# Mutating a minibinder against an SCP2 domain protein

The target was an SCP2 sterol-binding domain-containing protein from a Candidatus Lokiarchaeota archaeon.

Target sequence: MDKTGLVDPKARGFAGLIKSIMEPLNENLEFKEKFKTLDRKFLINASNLNHAAFISVNHGILKVESVPNKPESNLKKKMIGWDGYLSMDSQIFLALAMNRISIVGIGIKWLLRKVKMRGILKLLSLLSIFEFLKN

Starting binder: SEELATRLQREMAKAFKAGDEKKAIEIASTPELVKEAQRLLGIDDTEGLSQPSRDYIQFLKIKIGKNLKKFFKKFIL

Predicted structure:
């Protein structure tokens, strides 16, 4: 439940890109069956851009909304209620997309706090969801 | 400039449509297109964009989706 009004049903900016990647899963019957008992919320933030993607999977229905990421306090768990959190600069997202950064490189950026993760066990559910994305 | 980014987007799209994924990634990784990708990742509306820009966004969607999957498999597990 969004008690603050910060979660915007219009998936603005970066959240719109994430929405276009993920919401087609709602047409996949196998996805809906596998996650019909799941109730999880995730936040993926592009820290140098203006919006985070708020991803909710509730009983087989996936929805992507946006949260303005400035001030950064908008992204706190107590403000918007995510279970798993991932944040990085868009350059790191692009380096991943272009296969220009290794797992070791990501680990270094995590240690330097340039990649931030919270609720890591909960993020494993997000991996299971991502496995339904087309290659 | 803008003309350079447009030309590079066209060449990237041509390579990607031809199945030359390695060349498409090489072009997309140029500093000019990386800067353009950061801008495109932040916009709300793609309807006013040129066709080369829309093609580049589609390429980015595919690559981000594919490589987020790989990231979680390798880094989290």

All structures and binding outcomes here were computed, not measured.

## Ser29Glu and Asp44Tyr

The Ser29Glu/Asp44Tyr variant was predicted to bind far worse than the starting baseline. Ser29 had hydrogen-bonded to target Arg100, while loop residue Asp44 formed a salt bridge with target Arg12. Tyrosine cannot supply that negative charge, but without a reliable pose neither mutation could be singled out.

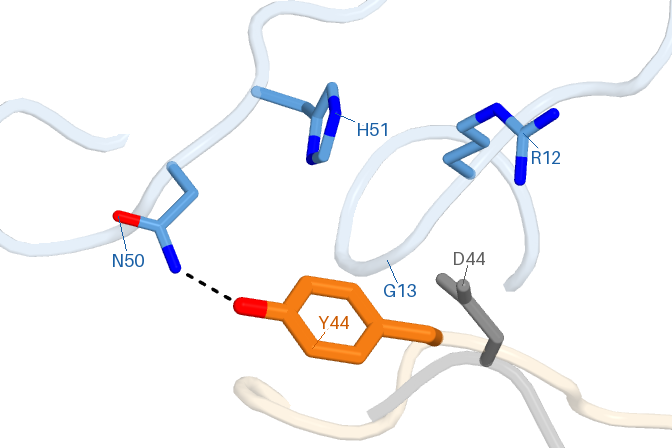
Asp44Tyr near target Arg12 and Gly13, with the old side chain gray, the new one orange and target residues blue. These views use one predicted model apiece and draw its polar contacts as dashes; only those that persist from model to model count as bonds in the text.

## Leu41Ile, Leu60Ala and Asn67Thr

The prediction for Leu41Ile, Leu60Ala and Asn67Thr was a large loss, with no dependable pose. Leu41 had packed against target Leu17 and Leu94, Leu60 was peripheral, and Asn67 hydrogen-bonded to the target backbone at Leu96 and Ala97. Branching near the backbone may have spoiled the fit at 41 or the reach at 67.

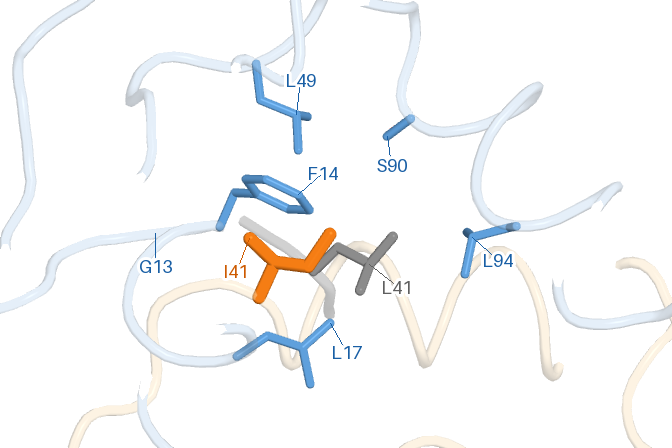
Leu41Ile beside target Phe14, Leu17 and Leu94.

## Ile25Leu, Ala37Val and Lys69Leu

With Ile25Leu, Ala37Val and Lys69Leu, predicted affinity fell far below the baseline. The original residues had contacted target Met98, Leu94 and Phe130/Glu131, respectively. Valine might have crowded Leu94, but the model could not place this binder confidently, leaving the cause open.

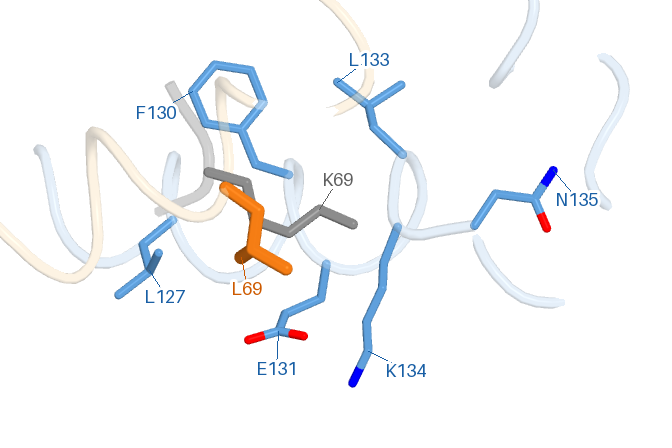
Lys69Leu near target Phe130, Glu131 and Leu133.

## Leu41Phe and Ile64Tyr

The computed effect of Leu41Phe and Ile64Tyr was strongly unfavorable. Aromatic rings replaced the aliphatic side chains lying against target Leu17 and Leu94 (position 41) and Ile21 (position 64). No trustworthy pose emerged, perhaps because one or both rings were too bulky.

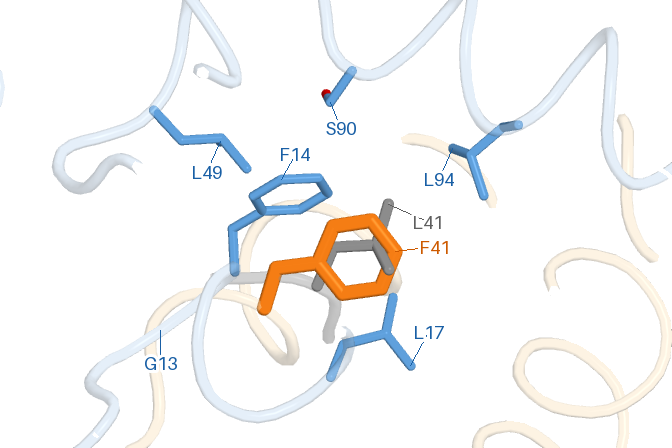
Leu41Phe among target Phe14, Leu17 and Leu94.

## Val34Ile and Lys63Met

The Val34Ile/Lys63Met variant was predicted to bind better and became the baseline. Val34 had only grazed target Leu94, whereas the longer isoleucine reached target Met98. Met63 touched target Ala97 less than lysine had, but removed a charge beside a nonpolar surface. Either change could have helped.

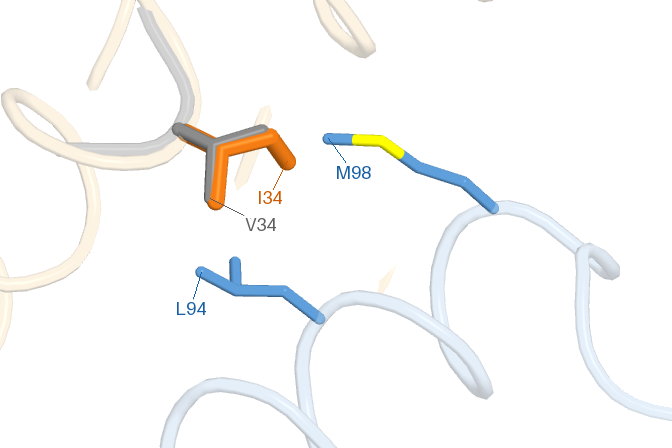
Val34Ile beside target Leu94 and Met98.

## Ile34Phe and Asp44Trp

For Ile34Phe and Asp44Trp, the prediction was a loss. Phe34 traded target Met98 for Leu94. Trp44 still lay against target Arg12, but gave up the salt bridge and a hydrogen bond to the target's Gly13 backbone. As with tyrosine, a ring seemed a poor substitute for this aspartate.

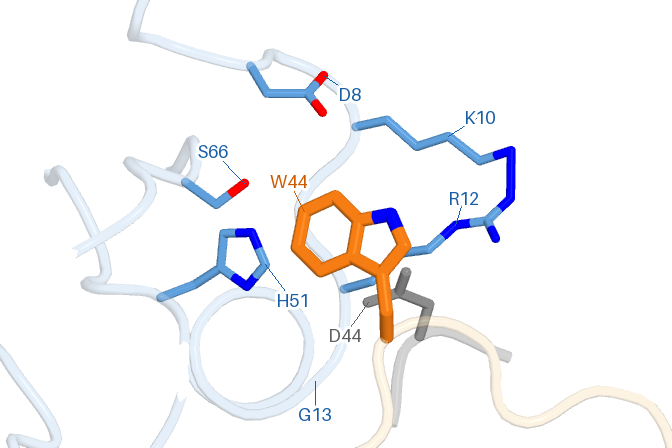
Asp44Trp near target Lys10, Arg12 and Gly13.

## Ala28Pro and Ile76Val

Predicted affinity diminished with Ala28Pro and Ile76Val. Pro28 lost alanine's contact with target Met98, and proline can also distort a helix. Val76 no longer reached target Leu123 and Leu124, suggesting that it was too short.

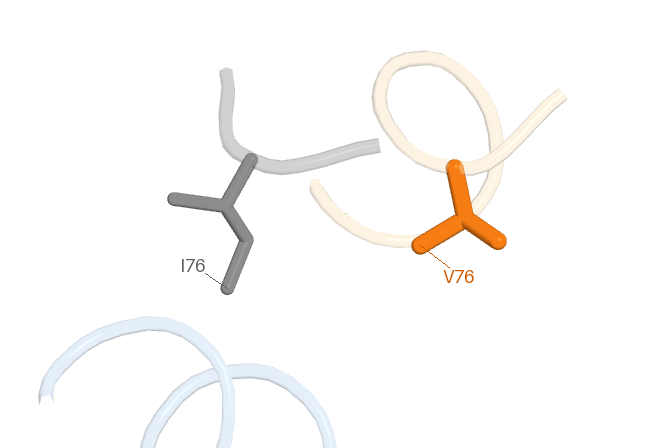
Ile76Val, with the old binder overlaid on the new pose and no target residue near enough to draw.

## Gly42Gln, Lys69Leu and Lys70Ser

The modelled effect of Gly42Gln, Lys69Leu and Lys70Ser was favorable, and all three were carried forward. Unlike glycine, Gln42 packed against target Leu49 and hydrogen-bonded to Asn50. Leu69 retained target Phe130 and Glu131 and added Leu127 and Lys134. Position 70 made no lasting contact with either side chain. Leu69's earlier failure therefore probably reflected its companions or that baseline.

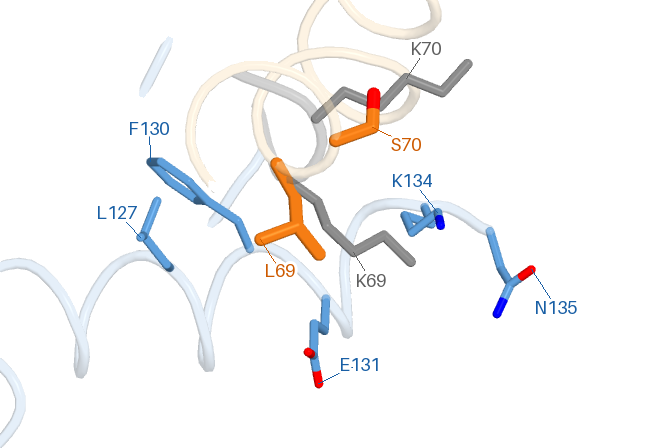
Lys69Leu and Lys70Ser near target Leu127, Phe130, Glu131 and Lys134.

## Lys61Phe and Gly65Ala

The Lys61Phe/Gly65Ala variant was predicted to bind far better and became the baseline. Lys61 had lain along target Leu17, Ser20 and Ile21, hydrogen-bonding to the serine. The binder now shifted, and Phe61 settled among target Phe14, Ile18, Ile21 and Phe130, a nonpolar cluster better suited to an uncharged side chain. Ala65 reached target Leu127 and may also have steadied binder helix 4, since alanine favors helices more than glycine does.

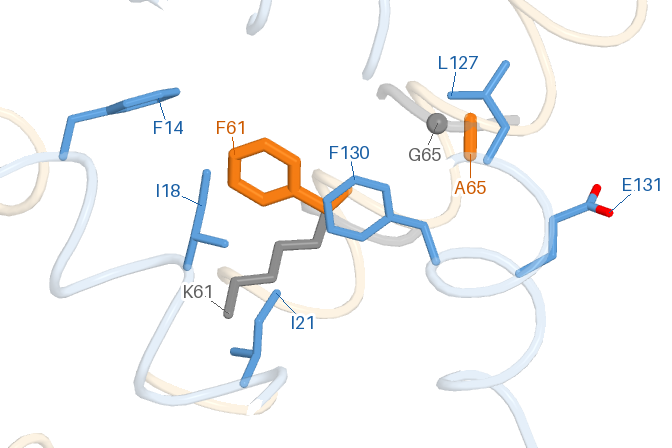
Lys61Phe and Gly65Ala near target Phe14, Ile18, Ile21, Leu127 and Phe130, with the old binder overlaid on the new pose.

## Ala65Trp and Phe71Val

Ala65Trp with Phe71Val gave a predicted loss. Trp65 reached beyond target Leu127 to Ile44, Leu86, Leu126 and Phe130, while Val71 kept target Ile103 and Ile106 but lost Gly107 and Trp110. Binder contacts elsewhere also disappeared. The tryptophan may have wedged the partners apart, or the ring at 71 may have mattered more than the added packing.

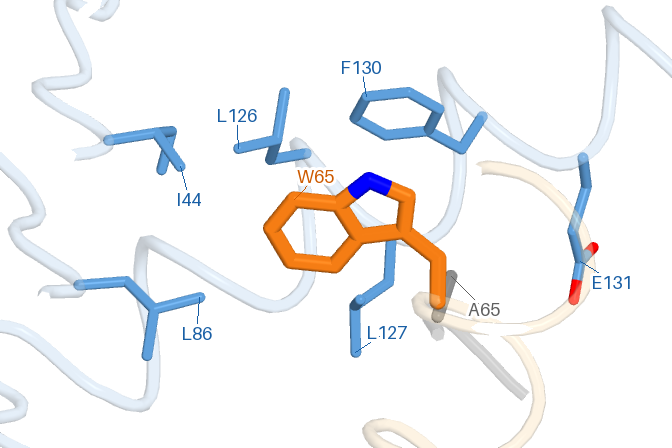
Ala65Trp among target Ile44, Leu86, Leu126, Leu127 and Phe130.

## Leu40Tyr, Phe75Tyr and Ile76Trp

Predicted affinity was retained with Leu40Tyr, Phe75Tyr and Ile76Trp, so the baseline stood. Each kept its target partners: Leu17 for position 40, Ile103 for 75, and Trp110 and Ile120 for 76. These sites apparently had room for larger side chains but offered them nothing extra.

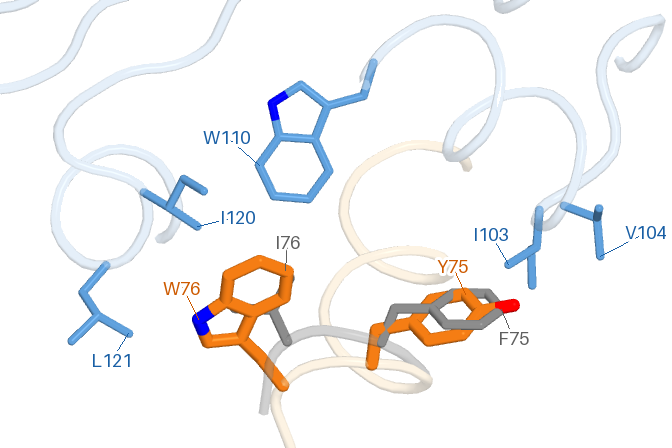
Ile76Trp and Phe75Tyr near target Ile103, Trp110 and Ile120.

## Ser29Thr and Ile76Leu

The computed effect of Ser29Thr and Ile76Leu was neutral, and neither was kept. Thr29 made firmer contact with target Met98, but binder Ile25 and Ala28 lost theirs, suggesting a simple exchange. Leu76 met target Trp110 and Ile120 as isoleucine had.

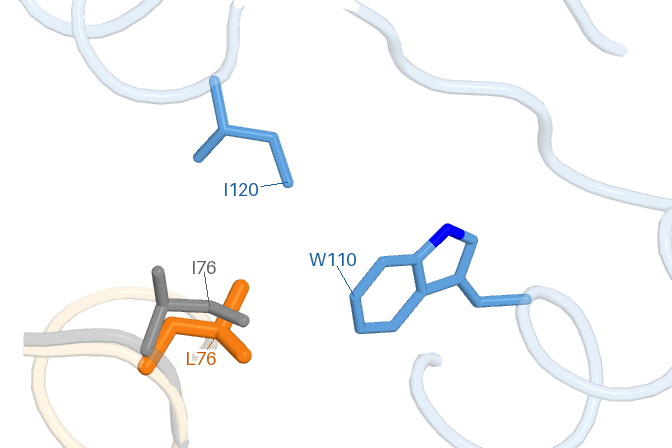
Ile76Leu against target Trp110 and Ile120.

## Asp45Arg and Lys66Leu

The Asp45Arg/Lys66Leu variant was predicted to bind about as well as the baseline, which remained in place. Arg45 abandoned a salt bridge with target Lys10 and brought positive charge near target Arg12. Leu66 packed more closely on target Glu131, and binder Glu21 paired with target Lys134. These gains may have offset the charge reversal, or the original bridge contributed little.

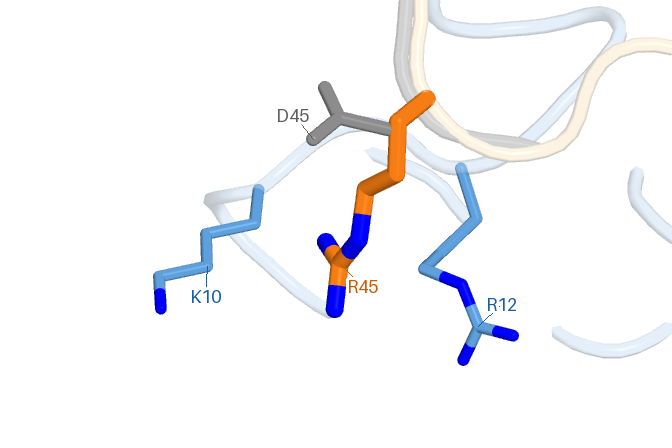
Asp45Arg near target Lys10 and Arg12.

## Ile62Met and Met63Val

For Ile62Met and Met63Val, the prediction was essentially no change, and the baseline held. Position 62 still contacted target Leu133 and Lys134, and position 63 target Ala97. Both seemed tolerant of different nonpolar shapes.

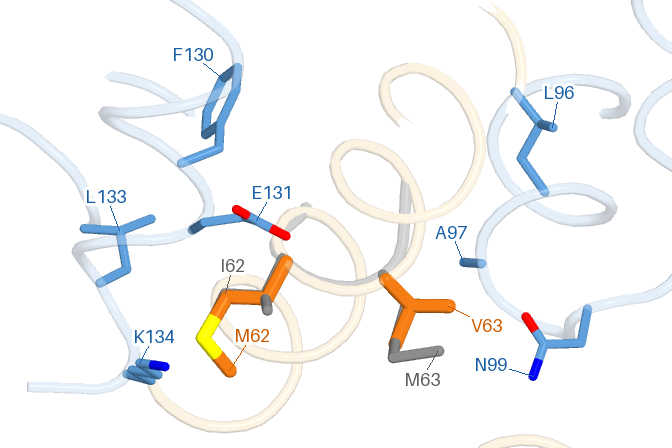
Ile62Met and Met63Val near target Ala97, Leu133 and Lys134.

## Gln42Ile and Ile57Val

Modelled affinity stayed level with Gln42Ile and Ile57Val, which were not adopted. Since the shift in pose, Gln42 had only brushed target Leu49, and isoleucine did the same. Val57 still reached target Leu17 and Ile21, so the missing methyl group appeared dispensable.

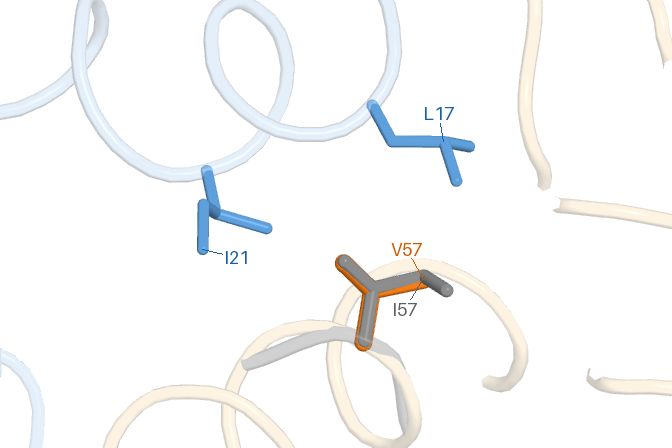
Ile57Val against target Leu17 and Ile21.

## Gln42Asn and Leu69Ala

The predicted effect of Gln42Asn and Leu69Ala was neutral, leaving the baseline unchanged. Asn42 remained at the fringe of target Leu49, while Ala69 gave up most of leucine's contact with target Leu127 and Glu131. Although both positions had featured in an earlier gain, neither seemed to contribute much in this pose.

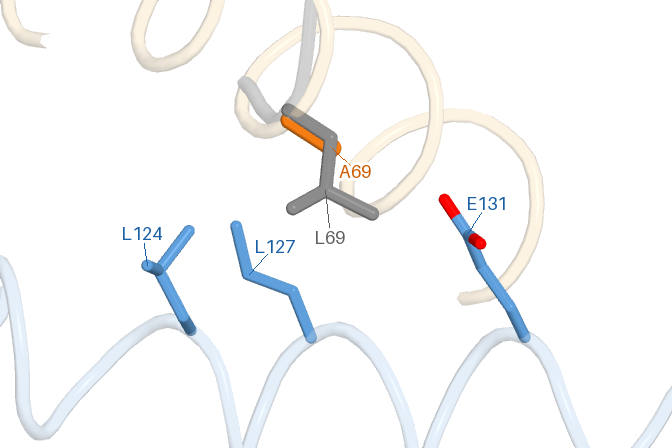
Leu69Ala near target Leu124, Leu127 and Glu131.

## Phe61Lys, Met63Lys and Ser70Lys

Restoring three lysines through Phe61Lys, Met63Lys and Ser70Lys was predicted to weaken binding greatly. The pose shifted, and Lys61 left the nonpolar cluster for its former place along target Leu17, Ser20 and Ile21. Lys63 still met target Ala97, but Lys70 lost serine's contact with target Ile103. Position 61 was the likeliest cause, although it was not tested alone.

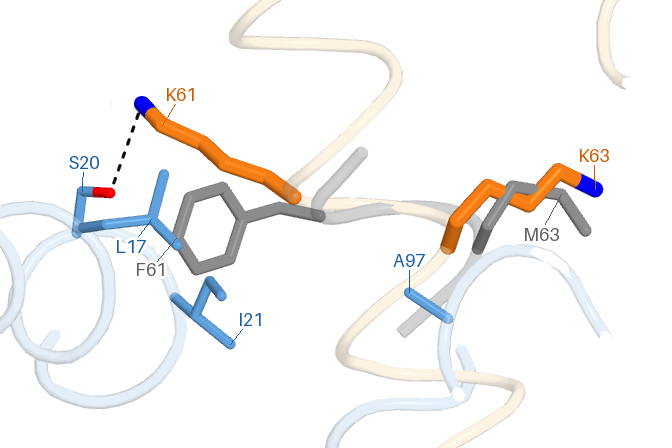
Phe61Lys and Met63Lys near target Leu17, Ser20, Ile21 and Ala97, with the old binder overlaid on the new pose.

## Ile25Val and Phe61Val

Ile25Val with Phe61Val produced no appreciable predicted change and was not retained. Val25 still contacted target Met98. Val61 kept target Ile21 and Phe130 while losing Phe14 and Ile18. Set beside the lysine results, this suggested that nonpolar character mattered more at 61 than an aromatic ring.

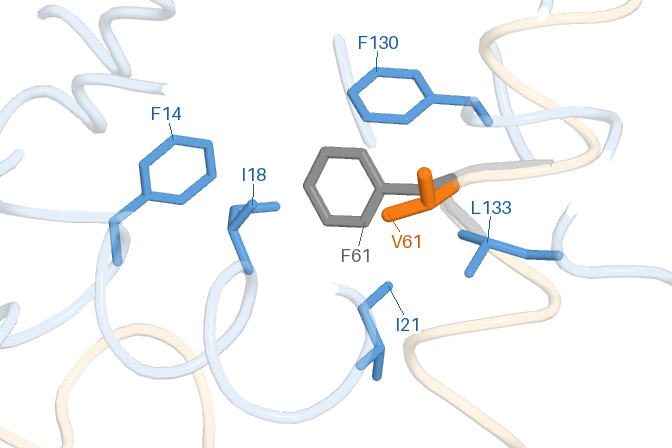
Phe61Val among target Phe14, Ile18, Ile21 and Phe130.

## What the target wants from a binder

The best design carried Val34Ile, Gly42Gln, Lys61Phe, Lys63Met, Gly65Ala, Lys69Leu and Lys70Ser. It had a confidently modelled interface and was predicted to bind far better than the start.

Final binder: SEELATRLQREMAKAFKAGDEKKAIEIASTPELIKEAQRLLQIDDTEGLSQPSRDYIQFLFIMIAKNLLSFFKKFIL

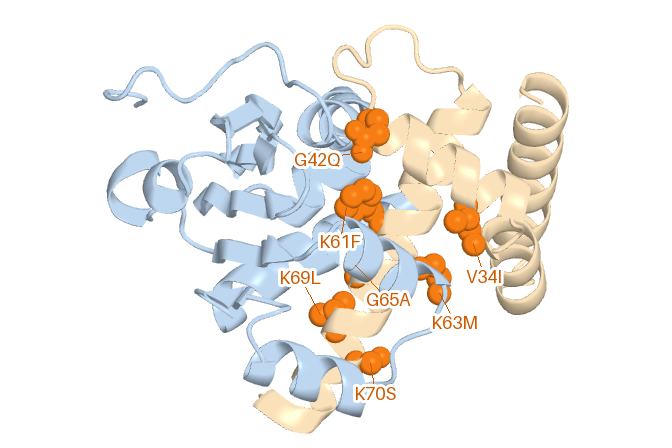
The final complex, with the target pale blue, the binder pale orange and side chains that differ from the start as orange spheres.

The predictions favored a largely nonpolar face on binder helix 4. Its clearest preference appeared to be phenylalanine or valine at 61, facing target Ile21 and Phe130, with alanine at 65 against target Leu127. Binder Ile64, Leu68, Phe71 and Phe72 extended that face across target Phe93, Leu96, Trp110 and Leu123, although Leu68 and Phe72 were never varied. Position 76 accepted isoleucine, leucine or tryptophan, and positions 40, 42, 57, 62, 69 and 75 also tolerated substitution.

The predictions also favored keeping binder Leu41 against target Phe14 and Leu94, Asp44 paired with target Arg12, and Asn67 hydrogen-bonded to the target's Leu96 backbone. They argued against lysine at 61, aromatic rings at 44 or 64, isoleucine or phenylalanine at 41, tryptophan at 65, and valine at 71 or 76. Because every variant combined mutations, each of these preferences remains an inference.